The target was an HxlR family transcriptional regulator from Bacteroidota.

Target sequence: MEKDICTPTPVYTDCMKQMKGINDTMDILSGKWKIRIIAALTFGPKRFVDLQMIIEGIGSKMLSKELQDLEINGLVKKELIAKRPVSFNYEITAYGQTLNSVVKELATWGNEHRNQIMNKK

Starting minibinder sequence: SILEDLNPDEYSEDDLKDFLMDIIFEDDLFPKVIKILKERLKDSPKYEELLKVVEEAEKIKEEIEAENN

The predicted pose of the binder on its target:
Amino acid sequence: MEKDICTPTPVYTDCMKQMKGINDTMDILSGKWKIRIIAALTFGPKRFVDLQMIIEGIGSKMLSKELQDLEINGLVKKELIAKRPVSFNYEITAYGQTLNSVVKELATWGNEHRNQIMNKK
Amino acid sequence: SILEDLNPDEYSEDDLKDFLMDIIFEDDLFPKVIKILKERLKDSPKYEELLKVVEEAEKIKEEIEAENN
């Protein structure tokens, strides 16, 4: 059990620091798609249609908007890979790679959560 | 330049979708690419297959612009 980080106790400063970090993270990674896009790109550069195939249910408009947001925040870059025909890859940046541990922890928790639900039945 | 070398016959549906979605936020480039593709598709054996990709990208661009107003 974590200490009472978010209560008005002697650990108040740690609670405020953790909440600020979470808020900053959500300001950049909010929604249901950005984390999934980053997770897919940790396995290597991908074209737009490859991302759309991997991330089931995302539409073309939403994927383009999410990729633009990730590019603006410096987490993803677009790289020209051919000129005939013109084609691009999306690639996680060096800064974006610092999220690899976050993605891994999210996946770990989600897998354990799924196992808990399935075993409870 | 990208515009001078734009040949629709070199694209599969997926390649063209990739390209159009990759540039959809390039407000100067995207409409020029759409115009050129429509012109050059008229004589392309891939007309029917690729025109639908172009038109869907146009529709998505219009939807994005409508949301931003």
């Amino acid at each position: 059990m974590e200490k009472d980080i978010c209560t008005p106790t002697p650990v108040y400063t740690d609670c405020m620091k953790q909440m600020k970090g979470i808020n900053d993270t959500m300001d950049i990674l909010s929604g249901k798609w950005k984390i999934r896009i980053i997770a897919a790109l940790t396995f290597g550069p991908k074209r737009f249609v490859d991302l759309q195939m991997i991330i089931e249910g995302i539409g073309s408009k939403m994927l383009s908007k999410e990729l633009q947001d990730l590019e603006i925040n410096g987490l993803v870059k677009k790289e020209l890979i051919a000129k005939r025909p013109v084609s691009f890859n999306y690639e996680i940046t060096a800064y974006g790679q610092t999220l690899n541990s976050v993605v891994k922890e999210l996946a770990t928790w989600g897998n354990e959560h799924r196992n808990q639900i399935m075993n409870k039945k | 330049s990208i515009l001078e070398d734009l040949n629709p016959d070199e694209y599969s549906e997926d390649d063209l979708k990739d390209f159009l979605m990759d540039i959809i936020f390039e407000d100067d480039l995207f409409p020029k690419v759409i115009k050129i593709l429509k012109e050059r598709l008229k004589d392309s054996p891939k007309y029917e297959e690729l025109l639908k990709v172009v038109e869907e990208a146009e529709k998505i661009k219009e939807e994005i612009e409508a949301e931003n107003n």

All structures and binding changes were computed rather than measured, and reflect how a model judged each variant's predicted interface.

The first mutant, Phe25His, altered a binder loop residue that lay against target Ser64, Lys65 and Gln68. It was predicted to be neutral, and the starting design remained the incumbent. Histidine kept these contacts and added a hydrogen bond to the Ser64 backbone, suggesting that either ring suited this polar surface.

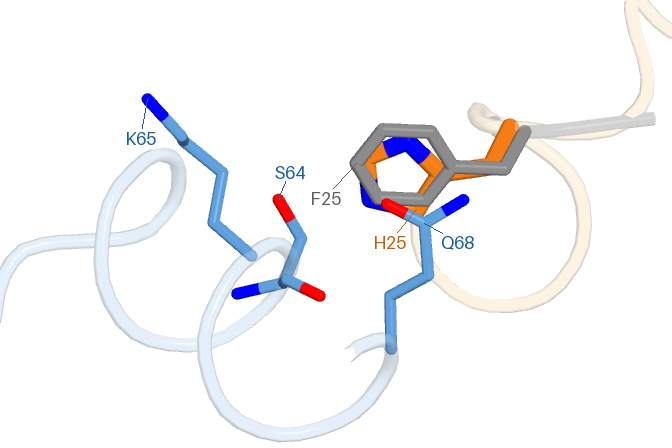
Phe25His is shown with the old side chain in gray, the new one in orange, and target Ser64, Lys65 and Gln68 in blue. Here and below, any dashes link polar atoms that lie close in one sampled model; the discussion ignores those that don't recur across predictions.

Ile24His changed a helix 1 residue that only grazed target Ser64. Predicted affinity decreased sharply. The histidine formed a hydrogen bond to Ser64 and binder Lys17 gained contact with target Phe48, so the contacts did not explain the loss.

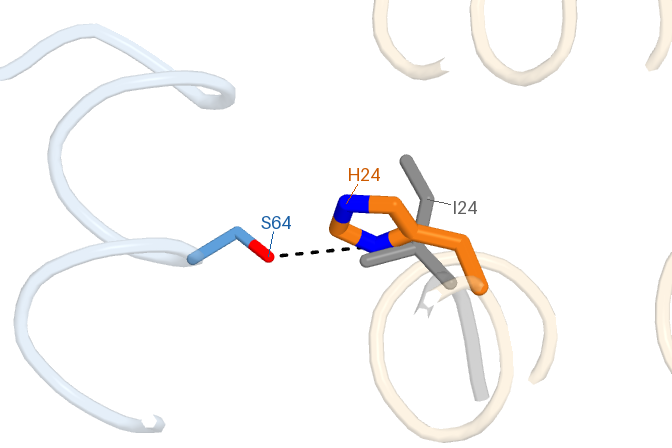
Ile24His is shown beside target Ser64.

Asp18Gln/Glu67Gln replaced two acids with amides. In helix 1, Asp18 had touched target Arg47 and Val49, with a salt bridge to Arg47 and hydrogen bonds to the Phe48 and Val49 backbone; in helix 3, Glu67 had formed salt bridges with target Lys61 and Lys65. The mutant came out behind in the prediction. Gln18 kept only the packing, and Gln67 exchanged salt bridges for hydrogen bonds. Either lost charge could have mattered against these basic residues.

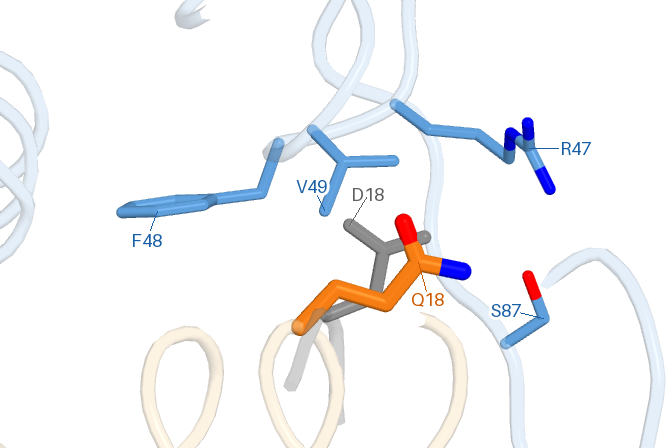
Asp18Gln is shown with target Arg47, Phe48, Val49 and Ser87.

Glu10Tyr/Phe25Asp altered two loop residues: Glu10, which rested on target Arg84, and Phe25, on target Ser64, Lys65 and Gln68. The pair was predicted to be strongly deleterious. Tyr10 merely brushed target Pro85, Asp25 hardly reached Gln68, and binder Glu63 lost its salt bridge to target Lys61. Removing the ring at position 25 was a plausible cause, though not an isolated one.

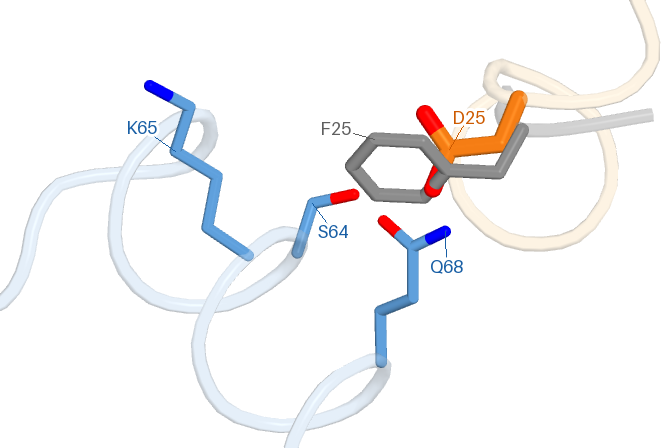
Phe25Asp is shown with target Ser64, Lys65 and Gln68.

Glu10Gly/Lys17Ile removed the side chain touching target Arg84 and replaced a helix 1 lysine that contacted target Val49 and hydrogen-bonded to Gln52 and Ser60. It was predicted to diminish binding. Gly10 scarcely touched target Pro85, while Ile17 retained only Val49. The missing hydrogen bonds or a more flexible loop may have been responsible.

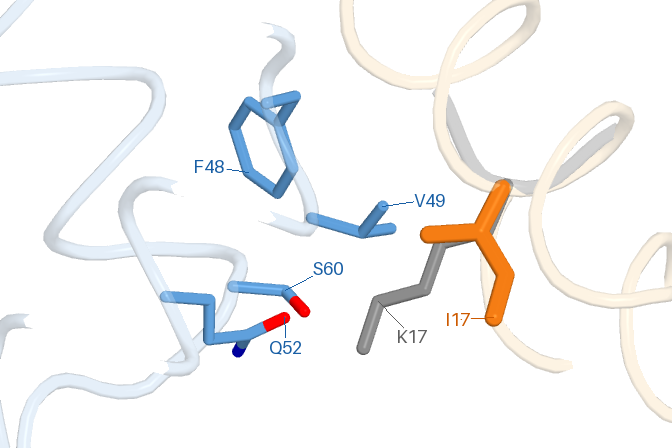
Lys17Ile is shown with target Phe48, Val49, Gln52 and Ser60.

Lys17Val/Phe19Tyr changed the same hydrogen-bonding lysine along with Phe19, a helix 1 contact of target Val86. Predicted affinity decreased. Val17 touched target Phe48 and Val49, Tyr19 reached Phe88 as well as Val86, and binder Asp15 met target Pro85. The extra packing may not have offset the lysine's lost hydrogen bonds, although tyrosine could have carried its own cost.

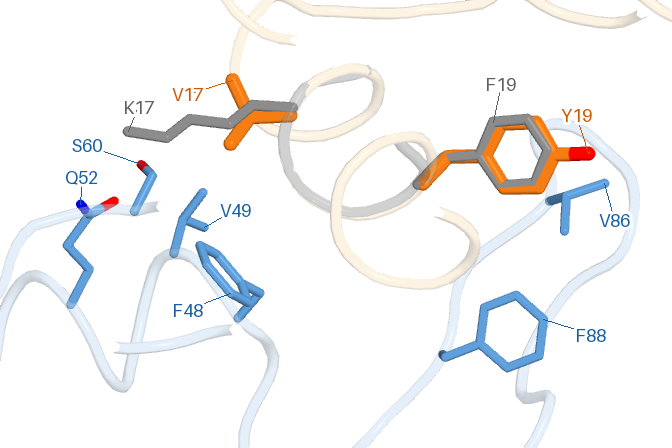
Lys17Val/Phe19Tyr is shown with target Phe48, Val49, Gln52, Ser60, Val86 and Phe88.

Tyr11Met/Phe25His replaced the loop tyrosine lying against target Pro85 and the ring spanning target Ser64, Lys65 and Gln68. The mutant came out about level in the prediction and was not kept. Met11 still touched Pro85, and His25 contacted Gln68 and hydrogen-bonded to the Ser64 backbone. Both appeared to be adequate substitutes.

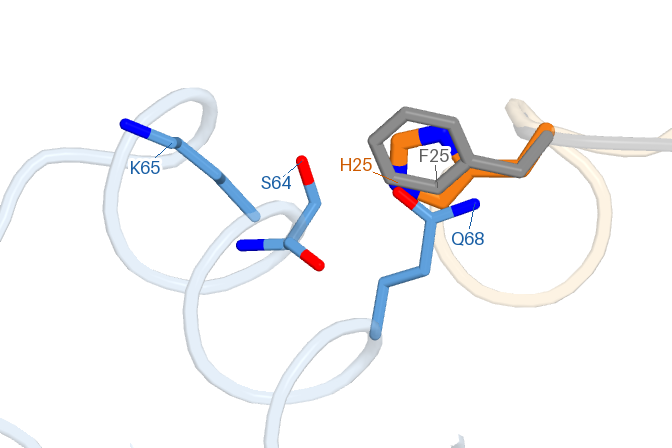
Phe25His is shown near target Ser64, Lys65 and Gln68.

Ile60Leu reshaped a helix 3 side chain that rested against target Lys61. It was predicted to destabilize the complex severely. The binder could not be placed reliably, so no contacts could explain the result, though it hinted that shape mattered here beyond hydrophobicity.

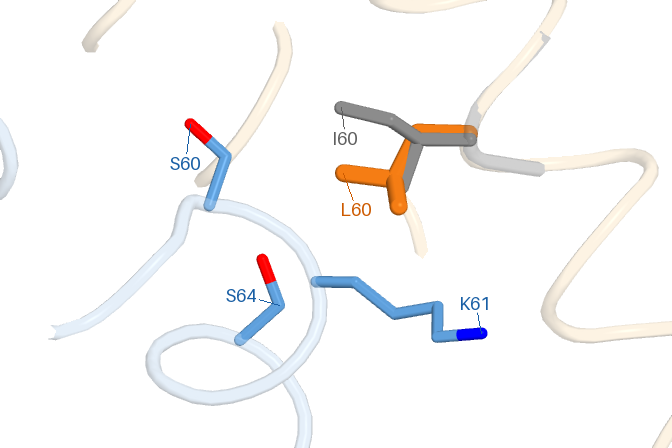
Ile60Leu is shown with target Ser60, Lys61 and Ser64.

Phe25Tyr/Glu67Asp added a hydroxyl to the ring on target Ser64, Lys65 and Gln68, and shortened the acid bridging target Lys61 and Lys65. Predicted affinity was essentially unchanged, and the incumbent stood. Tyr25 preserved the ring's contacts, while Asp67 paired only with Lys61. Binder Glu63 traded its Lys61 salt bridge for packing, and binder Asp22 stopped packing against target Lys78. Some rearrangement was apparently tolerable with the ring and charge retained.

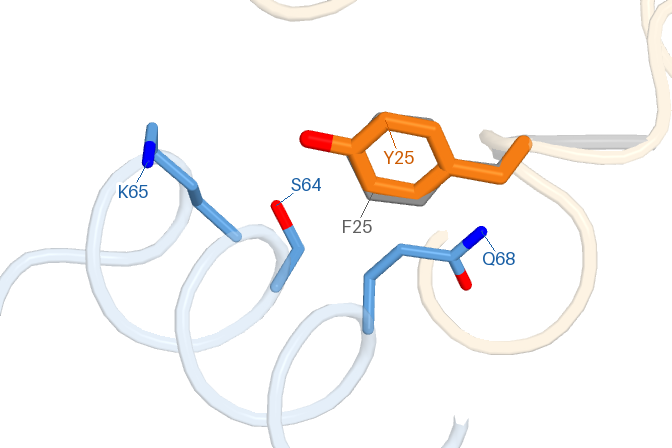
Phe25Tyr is shown with target Ser64, Lys65 and Gln68.

Ile60Thr put a smaller, polar residue at the position touching target Lys61. This was predicted to be deleterious. Thr60 contacted target Ser60 and Lys61, but binder Glu63 lost its salt bridge. Threonine branches like isoleucine, yet probably offered less nonpolar surface to the lysine's hydrocarbon stem.

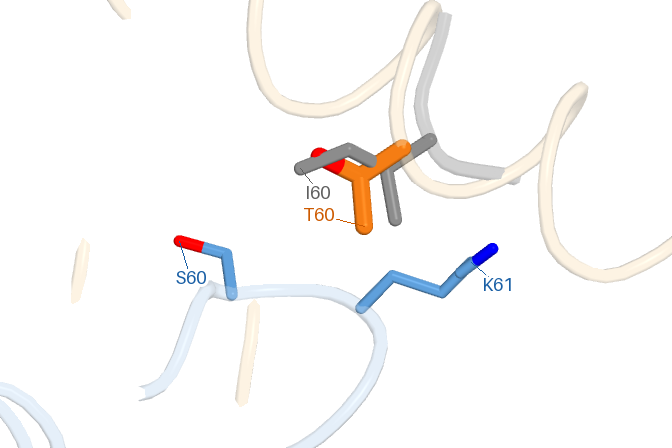
Ile60Thr is shown beside target Ser60 and Lys61.

Met21Leu altered a helix 1 residue lying against target Phe48. The prediction placed it behind the incumbent. Leu21 still touched Phe48, but binder Lys17 lost contact with target Val49, and binder Asp18 lost its packing on target Arg47 and its hydrogen bond to the Phe48 backbone. The branched side chain may have shifted how the helix sat.

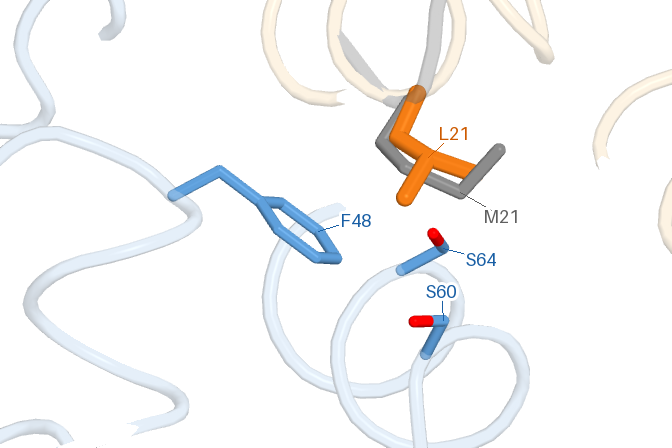
Met21Leu is shown with target Phe48, Ser60 and Ser64.

Lys17Ile/Asp18Tyr replaced both the lysine bonded to target Gln52 and Ser60 and the aspartate engaging target Arg47 and the adjoining backbone. It was predicted to diminish binding. Ile17 made no lasting contact, and Tyr18 simply lay against target Phe48 and Val49. Binder Ile23 and Glu26 gained contacts with target Phe88 and Lys78, respectively, while binder Asp14, Asp15 and Asp22 each lost an interaction. The rearranged interface seemed a poor replacement for the polar network.

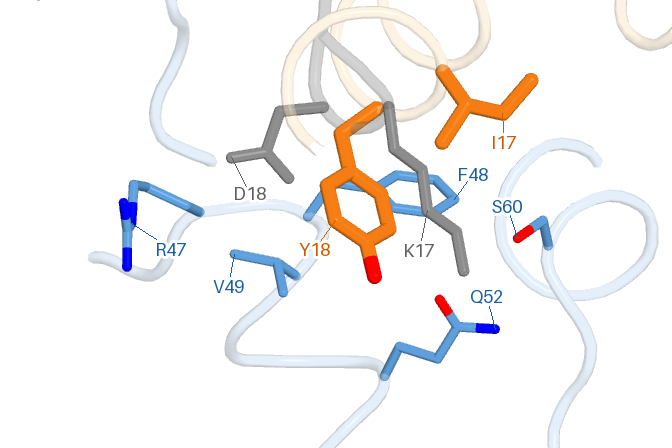
Lys17Ile/Asp18Tyr is shown with target Arg47, Phe48, Val49, Gln52 and Ser60.

Ile60Ala/Glu67Asp shortened the isoleucine on target Lys61 and the glutamate paired with Lys61 and Lys65. A large decrease in predicted affinity followed. Ala60 had no persistent contact and binder Glu63 again lost its salt bridge, whereas Asp67 still paired with both lysines. Because Glu67Asp had appeared in a neutral mutant, the truncation at position 60 was the likelier cause.

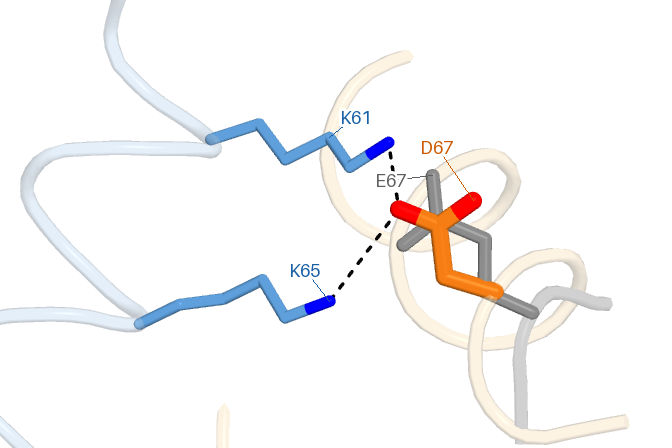
Glu67Asp is shown with target Lys61 and Lys65.

Asp15Gly removed a helix 1 side chain that formed a salt bridge with target Arg47. The mutation was predicted to boost binding, and this mutant became the incumbent. Gly15 made no stable contact, while binder Glu10 gained one with target Pro85. The contacts did not readily explain the gain; reduced charge crowding near binder Asp14 and Asp18 was one possibility.

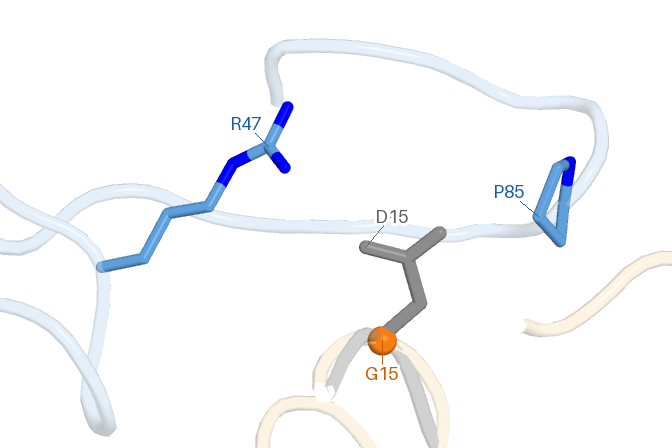
Asp15Gly is shown with target Arg47 and Pro85.

Asp22Ala/Phe25His was built on the Gly15 design. Asp22, in helix 1, had touched target Phe88 and Tyr90, hydrogen-bonding to Tyr90 and, through its own backbone, to Lys78; Phe25 had covered target Ser64, Lys65 and Gln68. The mutant came out ahead in the prediction, and both mutations were carried forward. Ala22 kept Lys78 and Phe88 but lost Tyr90, His25 touched Gln68 and bonded to the Ser64 backbone, and binder Phe19 reached Phe88. Helix-favoring alanine may have suited this aromatic patch better than a charge. Phe25His had earlier been neutral, but Asp22Ala was never tested alone.

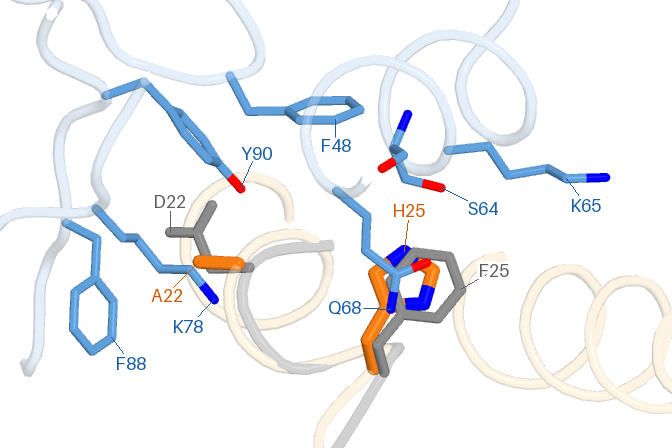
Asp22Ala/Phe25His is shown with target Phe48, Ser64, Lys65, Gln68, Lys78, Phe88 and Tyr90.

Ser12Asp added a charge at a loop position without a lasting target contact. It was predicted to be neutral and was not retained. Asp12 likewise found no steady partner, probably explaining the lack of effect.

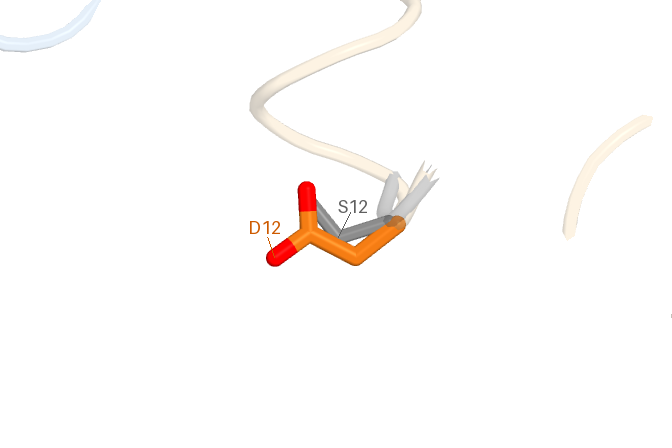
Ser12Asp is shown with no target residue near enough to draw.

The best design overall was Asp15Gly/Asp22Ala/Phe25His, which had a confidently modelled interface and came out far ahead of the start in the prediction.

Final sequence: SILEDLNPDEYSEDGLKDFLMAIIHEDDLFPKVIKILKERLKDSPKYEELLKVVEEAEKIKEEIEAENN

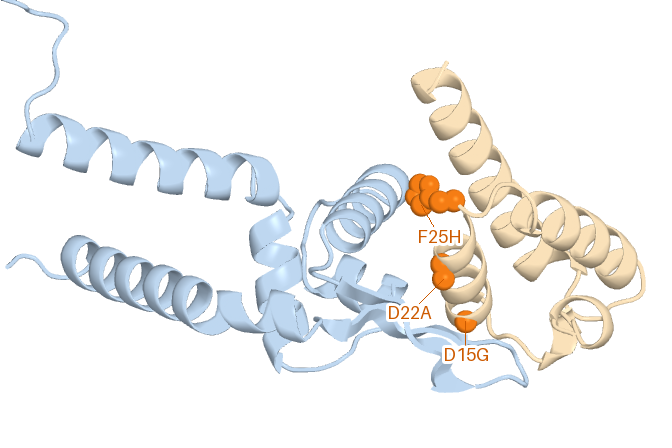
The final complex is shown with the target in pale blue, the binder in pale orange and the mutated side chains as orange spheres.

The predictions favored a binder that engaged this target through helices 1 and 3 and nearby loops. In helix 1, they favored lysine at 17 for hydrogen bonds to target Gln52 and Ser60, aspartate at 18 for target Arg47 and the adjoining backbone, and flexible methionine at 21 against target Phe48. Not every acid was needed: glycine was preferred at 15, as was alanine at 22 when accompanied by His25. Position 25 accepted phenylalanine, tyrosine or histidine, while loop positions 10 and 11 covered target Arg84 and Pro85. In helix 3, isoleucine at 60 beside target Lys61 outperformed every alternative tried, and an acid at 67 complemented target Lys61 and Lys65. The changes to avoid were replacing Ile60, histidine at 24, leucine at 21 and, on the evidence of double mutants only, removing the ring at 25 or the charges at 17, 18 and 67.